# Side-chain swaps in an antibody against the Clos_1766 MPN domain

The target is the MPN domain of the UPF0758 protein Clos_1766 from Alkaliphilus oremlandii.

Target sequence (residues unprefixed): KIKGPDDVSNLLMEEMRYLNKEIFNILLLTTKHDIIAIENISVGSLNASIVHPREVFNRAIKRSSSAIILAHNHPSGDPNPSGEDINITKRLIEAGNIIGISVLDHIIIGDGVYFSMKEHKLI

Starting antibody Fv (heavy chain H: and light chain L:, each numbered sequentially): VH: EVQLVESGAEVKKPGSSVKVSCKASGYTFKLYYIHWVRQAPGQGLEWMGGIDASDGDAYYAQKFQGRVTITADESTSTAYMELSSLRSEDTAVYYCARSLNFSPTTLGVWGQGTTVTVSS VL: QSALTQPASVSGSLGQSVTISCTGTSSDIGDDNYVSWYQQHPGKAPNLMIYETARRPGVSNRFSGSKSGNTASLTISGLQAEDEADYYCSSSASSNTVVFGGGTKLTVL

Predicted complex (target, then binder):
Amino acid sequence: KIKGPDDVSNLLMEEMRYLNKEIFNILLLTTKHDIIAIENISVGSLNASIVHPREVFNRAIKRSSSAIILAHNHPSGDPNPSGEDINITKRLIEAGNIIGISVLDHIIIGDGVYFSMKEHKLI
Amino acid sequence: EVQLVESGAEVKKPGSSVKVSCKASGYTFKLYYIHWVRQAPGQGLEWMGGIDASDGDAYYAQKFQGRVTITADESTSTAYMELSSLRSEDTAVYYCARSLNFSPTTLGVWGQGTTVTVSS
Amino acid sequence: QSALTQPASVSGSLGQSVTISCTGTSSDIGDDNYVSWYQQHPGKAPNLMIYETARRPGVSNRFSGSKSGNTASLTISGLQAEDEADYYCSSSASSNTVVFGGGTKLTVL
């Protein structure tokens, strides 16, 4: 069960903090925020044509997800979001609102630290 | 620290069955797949099958369909692989391996291996 | 296609670079599936080195993975004696199944 961004960080930090490439994952959740699955959407630099709502929500619909959390790592170790990170997140939130599958947060994993877009009021 | 500890080595007669256990610790068992991979002496790695610990759905390599049964017991965090109708060519080291949480077919943690010897 | 093709052996001198290839069909190696690389020393369990092109924690930056067309490649630069091992690629032929290459023995001269 996910109660906040610390829970996401605790789950993902060890597998994602040391990677030399960006990996974009989604956590698929129930209405009670239990984890259904974690799925990898892309490996390599993020951009909107690779991390597309049709790819993300296809996975979420197939798993009968109620909500999702986005997560990716920054190989630099600095978890601060780029402009592209923010743009991708807003686009997925808009699509999720139409489809009825909420995007609850986007967690960026750095080197032992994380950034939650929801905690920082970006979403 | 994630660990997979397999049951001990076995010597079996042709025609019998073997059941190898894989006790998992240090992580949330149901979030990962457990896979079974064998390696005959001097040979490469051969995937036998795997199981989604969350729902117990098992998947098998076509070569082993009908001879292998993979199960998981969440209450003991243990996966099992049973291979029936053993033949001498089934002599191998049998590994259990756990997936990555975001990739069910990428084997991030491996057990120590269990030697199964089939001889008359 | 049920198998990935690797050379049976490769060799290189200390300090040099070698590349191990892994070739499959488009359904085995392509845009829609990810290739992983494992290192196995004699008598030991395999160890996951590379997920697609991403290095696992603790793996030296001398190891790099790449993928082009239906071929994935593992490149080891600055060869050291401890790199002598067997190397396996794998892919997901489907979302829940695994296919391994035949393995490549690396000899360091």

All structures and effects on binding here are a prediction model's plausible guesses, and none has been measured.

## Step 1: L:A54S

With L:A54S in CDR-L2, the design ranks worse. Alanine rests against the target's Leu19 and Lys21, whereas serine hydrogen-bonds to the backbone of Tyr18 and Asn20. Elsewhere, L:Glu52 gains a salt bridge to Lys21 and H:Asn101 leaves Ile38. The new bonds may not repay the lost packing and the cost of stripping water from a hydroxyl. The starting design remains the parent.

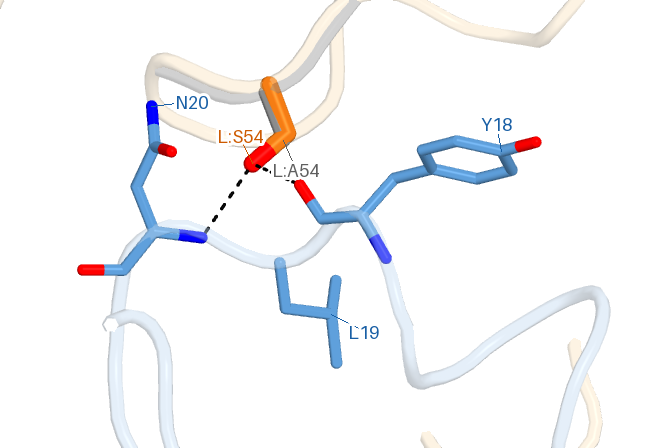
L:A54S near Tyr18, Leu19 and Asn20, with the old binder overlaid on the new pose, the old side chain gray, the new one orange and target residues blue. These views use one predicted model apiece and draw its polar contacts as dashes; the text counts only contacts that most of the models share.

## Step 2: L:Y34V and L:T53Q

Pairing L:Y34V in CDR-L1 with L:T53Q in CDR-L2 leaves the ranking about the same. Valine gives up the tyrosine's contact with Val43, while glutamine, like threonine, only grazes Asn20, Lys21 and Val43. Neither side chain seems to contribute much here, although opposing effects could cancel. Neither swap is kept.

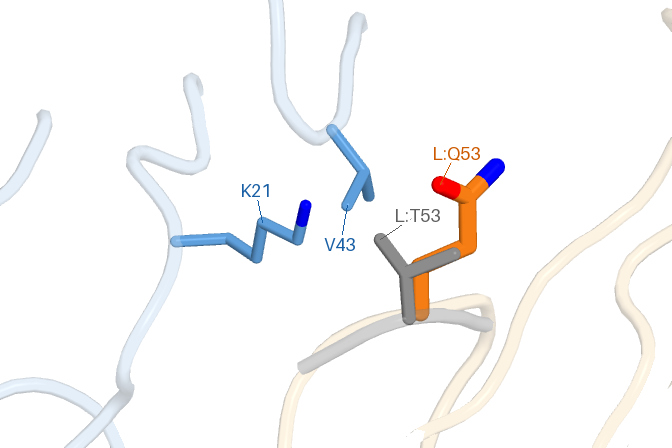
L:T53Q beside the target's Lys21 and Val43.

## Step 3: H:F102I

The CDR-H3 swap H:F102I makes little difference to the ranking. Phenylalanine lies against Ile23 and Asn25 on a target strand. Isoleucine instead meets Glu15, Met16 and Leu19 and bonds to Glu15 through its backbone, while H:Asn101 loses a hydrogen bond to that glutamate. One set of contacts apparently offsets the other, and the parent is unchanged.

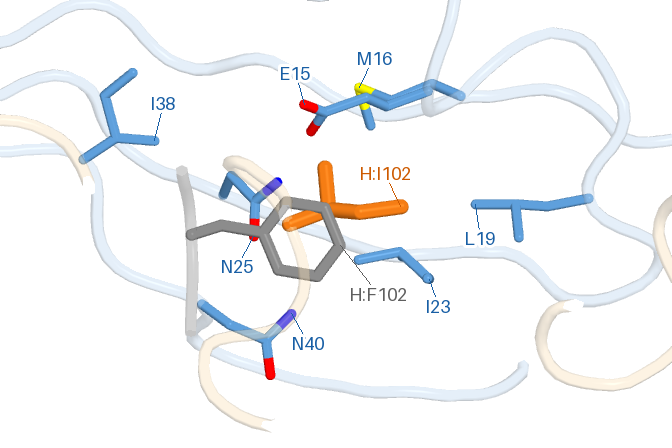
H:F102I among Glu15, Met16, Leu19, Ile23 and Asn25.

## Step 4: H:N101I and L:A54S

When H:N101I in CDR-H3 accompanies L:A54S, the modelled interface improves greatly. Isoleucine forfeits asparagine's side-chain hydrogen bond to Glu15 but keeps the backbone one, and its packing extends beyond Ile38 to Leu12 and Glu15. L:Ser54 touches Leu19 and hydrogen-bonds to Asn20.

Since the serine alone ranks worse in step 1, the gain points to isoleucine. A nonpolar side chain probably suits this largely hydrophobic spot between helix and strand. Both swaps enter the parent.

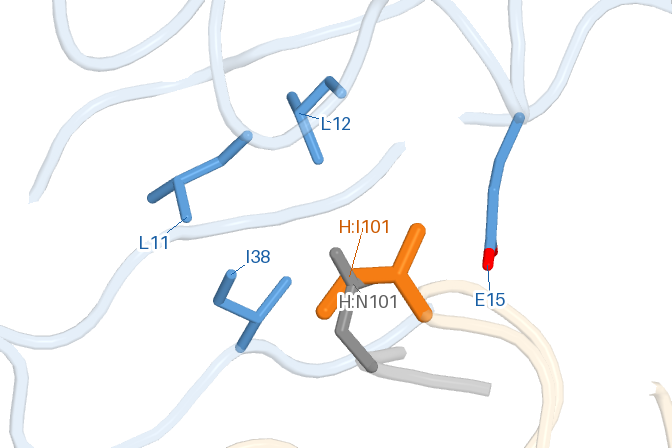
H:N101I amid Leu11, Leu12, Glu15 and Ile38.

## Step 5: L:Y34S

The design carrying L:Y34S ranks about level with the parent. The tyrosine's contact with Val43 disappears and serine finds no lasting partner, though L:Tyr51 picks up Ile23. As in step 2, the ring of L:Tyr34 looks dispensable, but removing it brings no benefit and the parent keeps it.

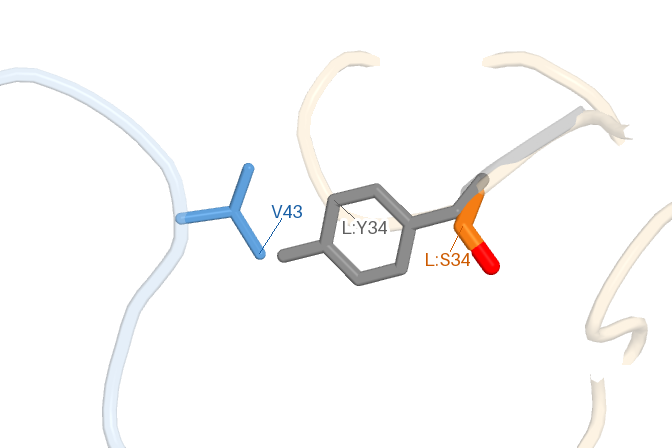
L:Y34S next to the target's Val43.

## Step 6: L:S54A and L:P57S

Combining L:S54A and L:P57S in CDR-L2, the design ranks slightly better. The restored alanine sheds serine's hydrogen bonds to Asn20 and only skims the target, while L:Ser57 lies against Tyr18 as proline does. The binder settles differently: H:Ile101 reaches Leu11 and H:Phe102 gains Asn25 and Asn40, while H:Asp52 loses a salt bridge to Arg63.

Better seating of CDR-H3 may explain the small gain, which cannot be assigned to either swap alone. Both are carried forward.

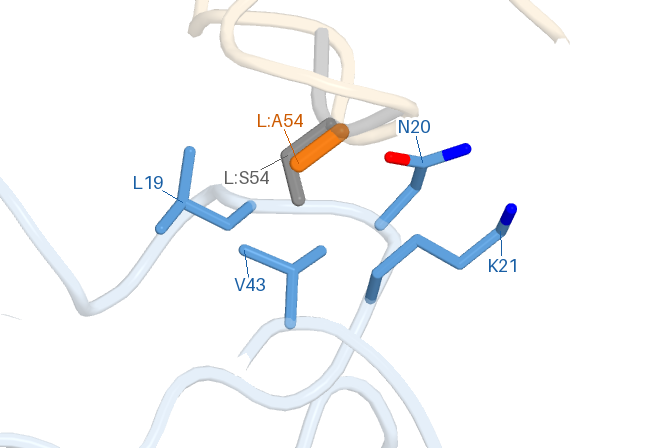
L:S54A near Leu19, Asn20, Lys21 and Val43, with the old binder superposed on the new pose.

## Step 7: L:T53Y and L:A54K

After L:T53Y and L:A54K, the design ranks far worse. In the parent, L:Thr53 hydrogen-bonds to Lys21 and L:Ala54 brushes the same target loop. The variant has no reliable predicted placement, so its contacts cannot be read. Added bulk, or a positive charge near Lys21, could be responsible. Both swaps are discarded.

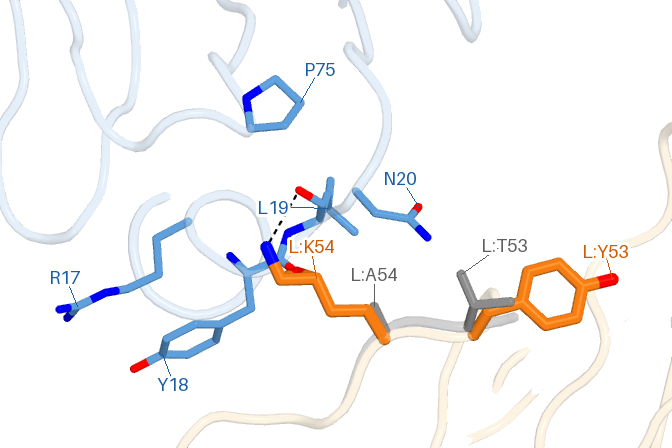
L:A54K and L:T53Y with Arg17, Tyr18, Leu19, Asn20 and Pro75, the old binder overlaid on the new pose.

## Step 8: L:R55K

The modelled interface deteriorates with L:R55K in CDR-L2. Lysine preserves arginine's charge, its packing against Asn20 and its backbone hydrogen bond to that residue. Nearby, H:Phe102 loses Asn40 and L:Tyr51 loses Val43, but L:Tyr34 and L:Thr53 gain hydrogen bonds. These mixed changes do not clearly explain the decline, and the parent retains arginine.

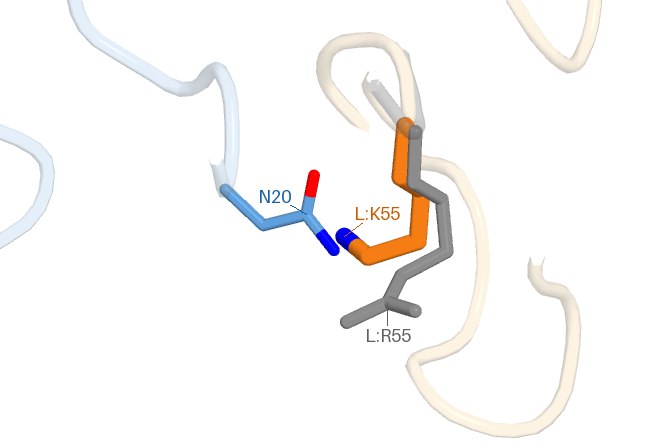
L:R55K alongside the target's Asn20.

## Step 9: H:F102I

Applied to the current parent, H:F102I ranks worse. Isoleucine again turns to Glu15, Met16 and Leu19, keeping Ile23 but abandoning Asn25 and Asn40. The binder moves, H:Arg98 loses its salt bridge to Glu15, and H:Ile101 no longer packs against Leu11 or Glu15.

The same swap is neutral in step 3, so context matters: the ring may now support an arrangement that its neighbors depend on. Phenylalanine stays.

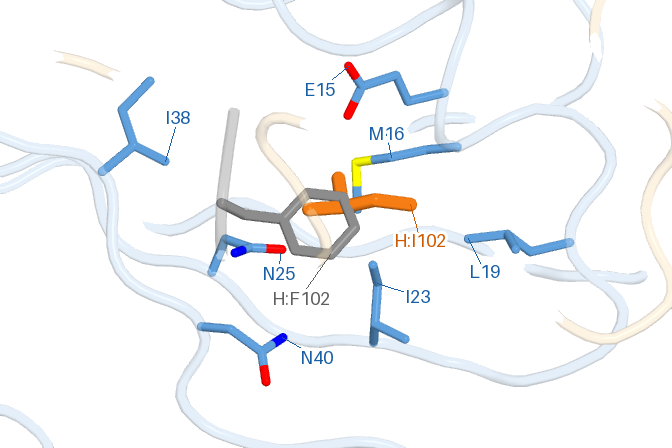
H:F102I with Glu15, Met16, Leu19, Ile23, Asn25 and Asn40.

## Step 10: L:R55N

With L:R55N, the modelled interface improves. Asparagine retains arginine's contacts with Asn20 and adds a hydrogen bond between their backbones. The backbone of L:Thr53 also bonds to Lys21, and the framework residue L:Asn61 bonds to Asn20. Compared with arginine or lysine, the shorter, neutral amide plausibly lets CDR-L2 fit more closely along the target loop. This design becomes the parent.

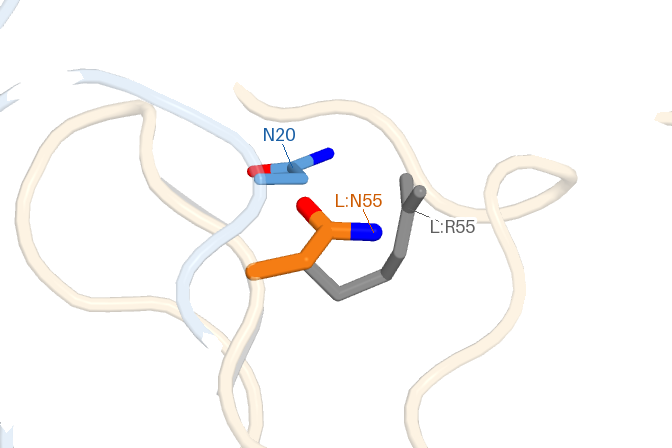
L:R55N beside the target's Asn20.

## Step 11: H:I101N

The reversal H:I101N ranks worse. Asparagine still touches Ile38 and hydrogen-bonds to the backbone of Leu11, but it lacks isoleucine's packing against Leu11 and Glu15 and its backbone bond to Glu15. That glutamate also switches its salt bridge from H:Arg98 to L:Arg56. This single swap supports the inference that nonpolar packing matters here, and isoleucine is retained.

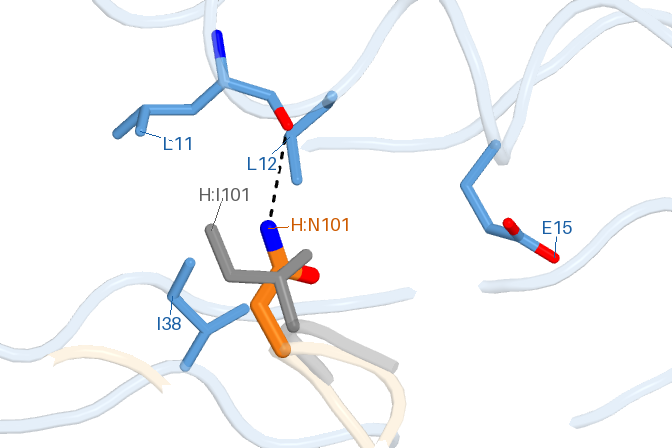
H:I101N among Leu11, Leu12, Glu15 and Ile38.

## Step 12: L:A54T

The modelled interface deteriorates sharply under L:A54T. Alanine sits against Lys21, whereas threonine contacts Tyr18 and bonds to its backbone. The binder is displaced, separating H:Ile101 from Leu11 and H:Phe102 from Asn25 and Asn40. As with serine in step 1, a larger, hydroxyl-bearing side chain seems to gain a local bond at the expense of packing elsewhere. The parent keeps alanine.

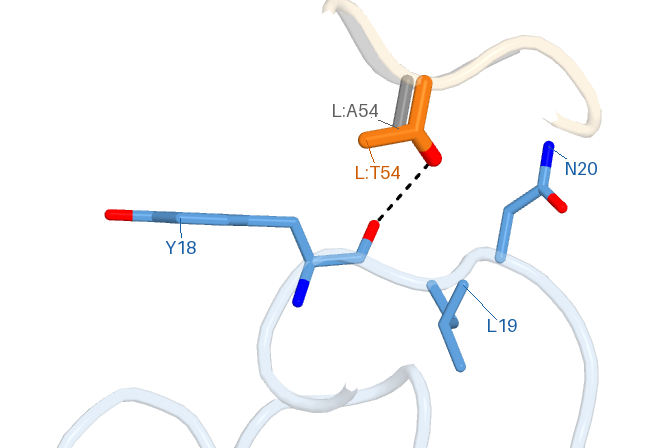
L:A54T near Tyr18, Leu19 and Asn20, with the old binder superposed on the new pose.

## Step 13: H:I101V and L:N55R

Together, H:I101V and L:N55R rank worse. Valine, one carbon smaller, keeps the same partners as isoleucine. Arginine loses the backbone-to-backbone bond with Asn20, and the bond from L:Thr53 to Lys21 goes too. Undoing step 10 could account for the decline, so valine's own effect remains uncertain. Neither swap is adopted.

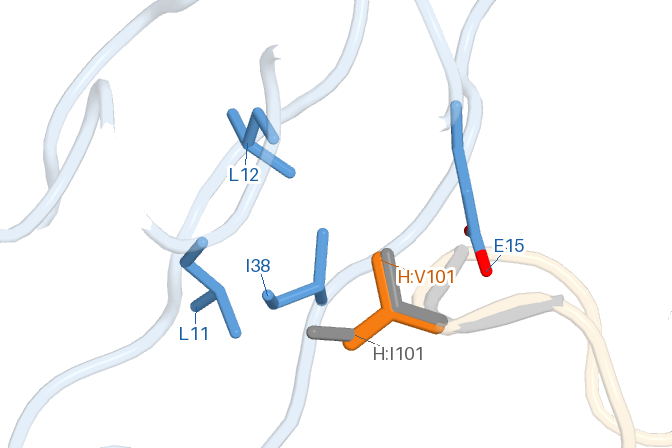
H:I101V with Leu11, Leu12, Glu15 and Ile38.

## Step 14: H:F102W and L:N55S

The pair H:F102W and L:N55S ranks far worse. Tryptophan spreads across Glu15, Met16, Leu19, Asn25, Ile38 and Asn40 but leaves Ile23. Serine keeps the backbone bonds to Asn20 and replaces packing with a side-chain hydrogen bond. Meanwhile, H:Ile101 stops packing against Glu15, and L:Tyr34 and L:Tyr51 both lose Val43.

The larger ring may disturb its neighbors, though its effect cannot be separated from serine's. The parent stands.

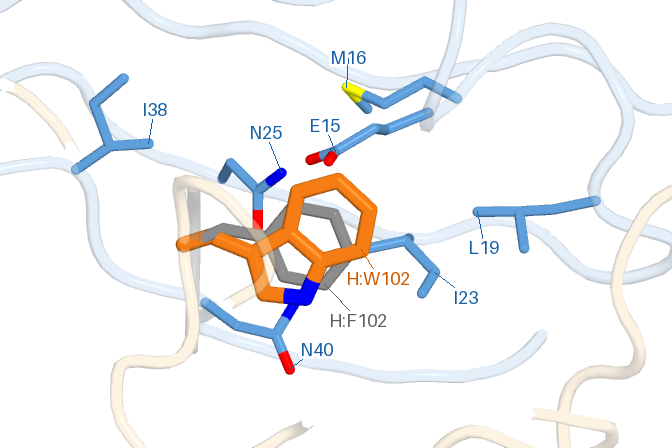
H:F102W amid Glu15, Met16, Leu19, Ile23, Asn25, Ile38 and Asn40.

## Step 15: H:A58T and H:I101F

With H:A58T in CDR-H2 and H:I101F in CDR-H3, the design ranks far worse. No trustworthy pose emerges, so any explanation is tentative. In the parent, H:Ala58 makes no consistent target contact while H:Ile101 fits among Leu11, Glu15 and Ile38, which makes an oversized ring the likelier cause. Both swaps are dropped.

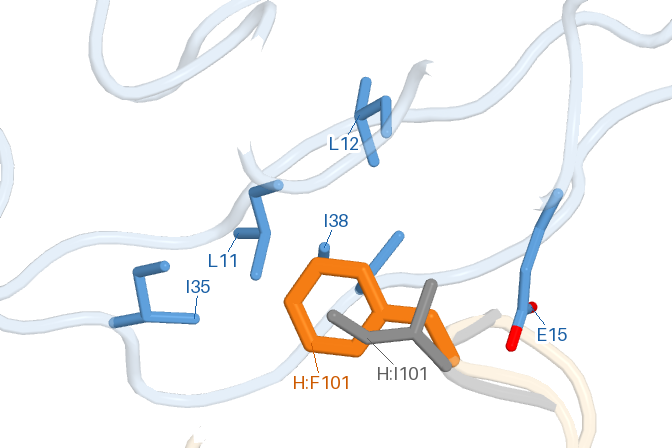
H:I101F with Leu11, Leu12, Glu15, Ile35 and Ile38.

## The resulting design

The best design overall comes from step 10. It carries H:N101I, L:R55N and L:P57S, ranks far better than the start, and has a confidently predicted interface.

Final sequence: VH: EVQLVESGAEVKKPGSSVKVSCKASGYTFKLYYIHWVRQAPGQGLEWMGGIDASDGDAYYAQKFQGRVTITADESTSTAYMELSSLRSEDTAVYYCARSLIFSPTTLGVWGQGTTVTVSS VL: QSALTQPASVSGSLGQSVTISCTGTSSDIGDDNYVSWYQQHPGKAPNLMIYETANRSGVSNRFSGSKSGNTASLTISGLQAEDEADYYCSSSASSNTVVFGGGTKLTVL

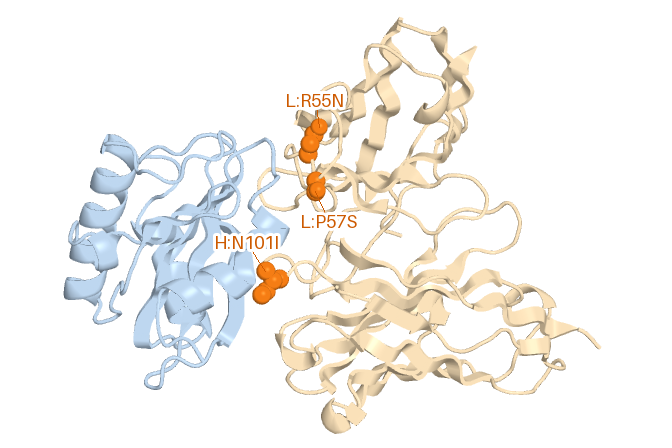
The whole final complex, with the target pale blue, the binder pale orange and side chains that differ from the start as orange spheres.

## What this target wants from a binder

The predictions favor a CDR-H3 that bridges the target's helical and strand surfaces with well-sized hydrophobic side chains. H:Ile101 supplies a branched aliphatic group against Leu11, Glu15 and Ile38, and H:Phe102 lays a ring over Ile23, Asn25 and Asn40. Glu15 is further held by a salt bridge from H:Arg98, packing from H:Leu100 and the backbone of H:Ile101.

Along the target loop from Tyr18 to Lys21, they favor a compact CDR-L2 that makes backbone hydrogen bonds, with small L:Ala54 against Lys21 and neutral, polar L:Asn55 paired with Asn20. L:Tyr51 adds contacts with Asn40 and Val43, though it is never varied, while L:Tyr34 appears replaceable.

The predictions disfavor asparagine in place of H:Ile101, isoleucine in place of H:Phe102 once its neighbor is well packed, serine or threonine for L:Ala54, and long cationic side chains for L:Asn55. Bulkier replacements for H:Ile101, H:Phe102 or L:Thr53, and lysine for L:Ala54, also look risky, although that evidence comes only from paired swaps.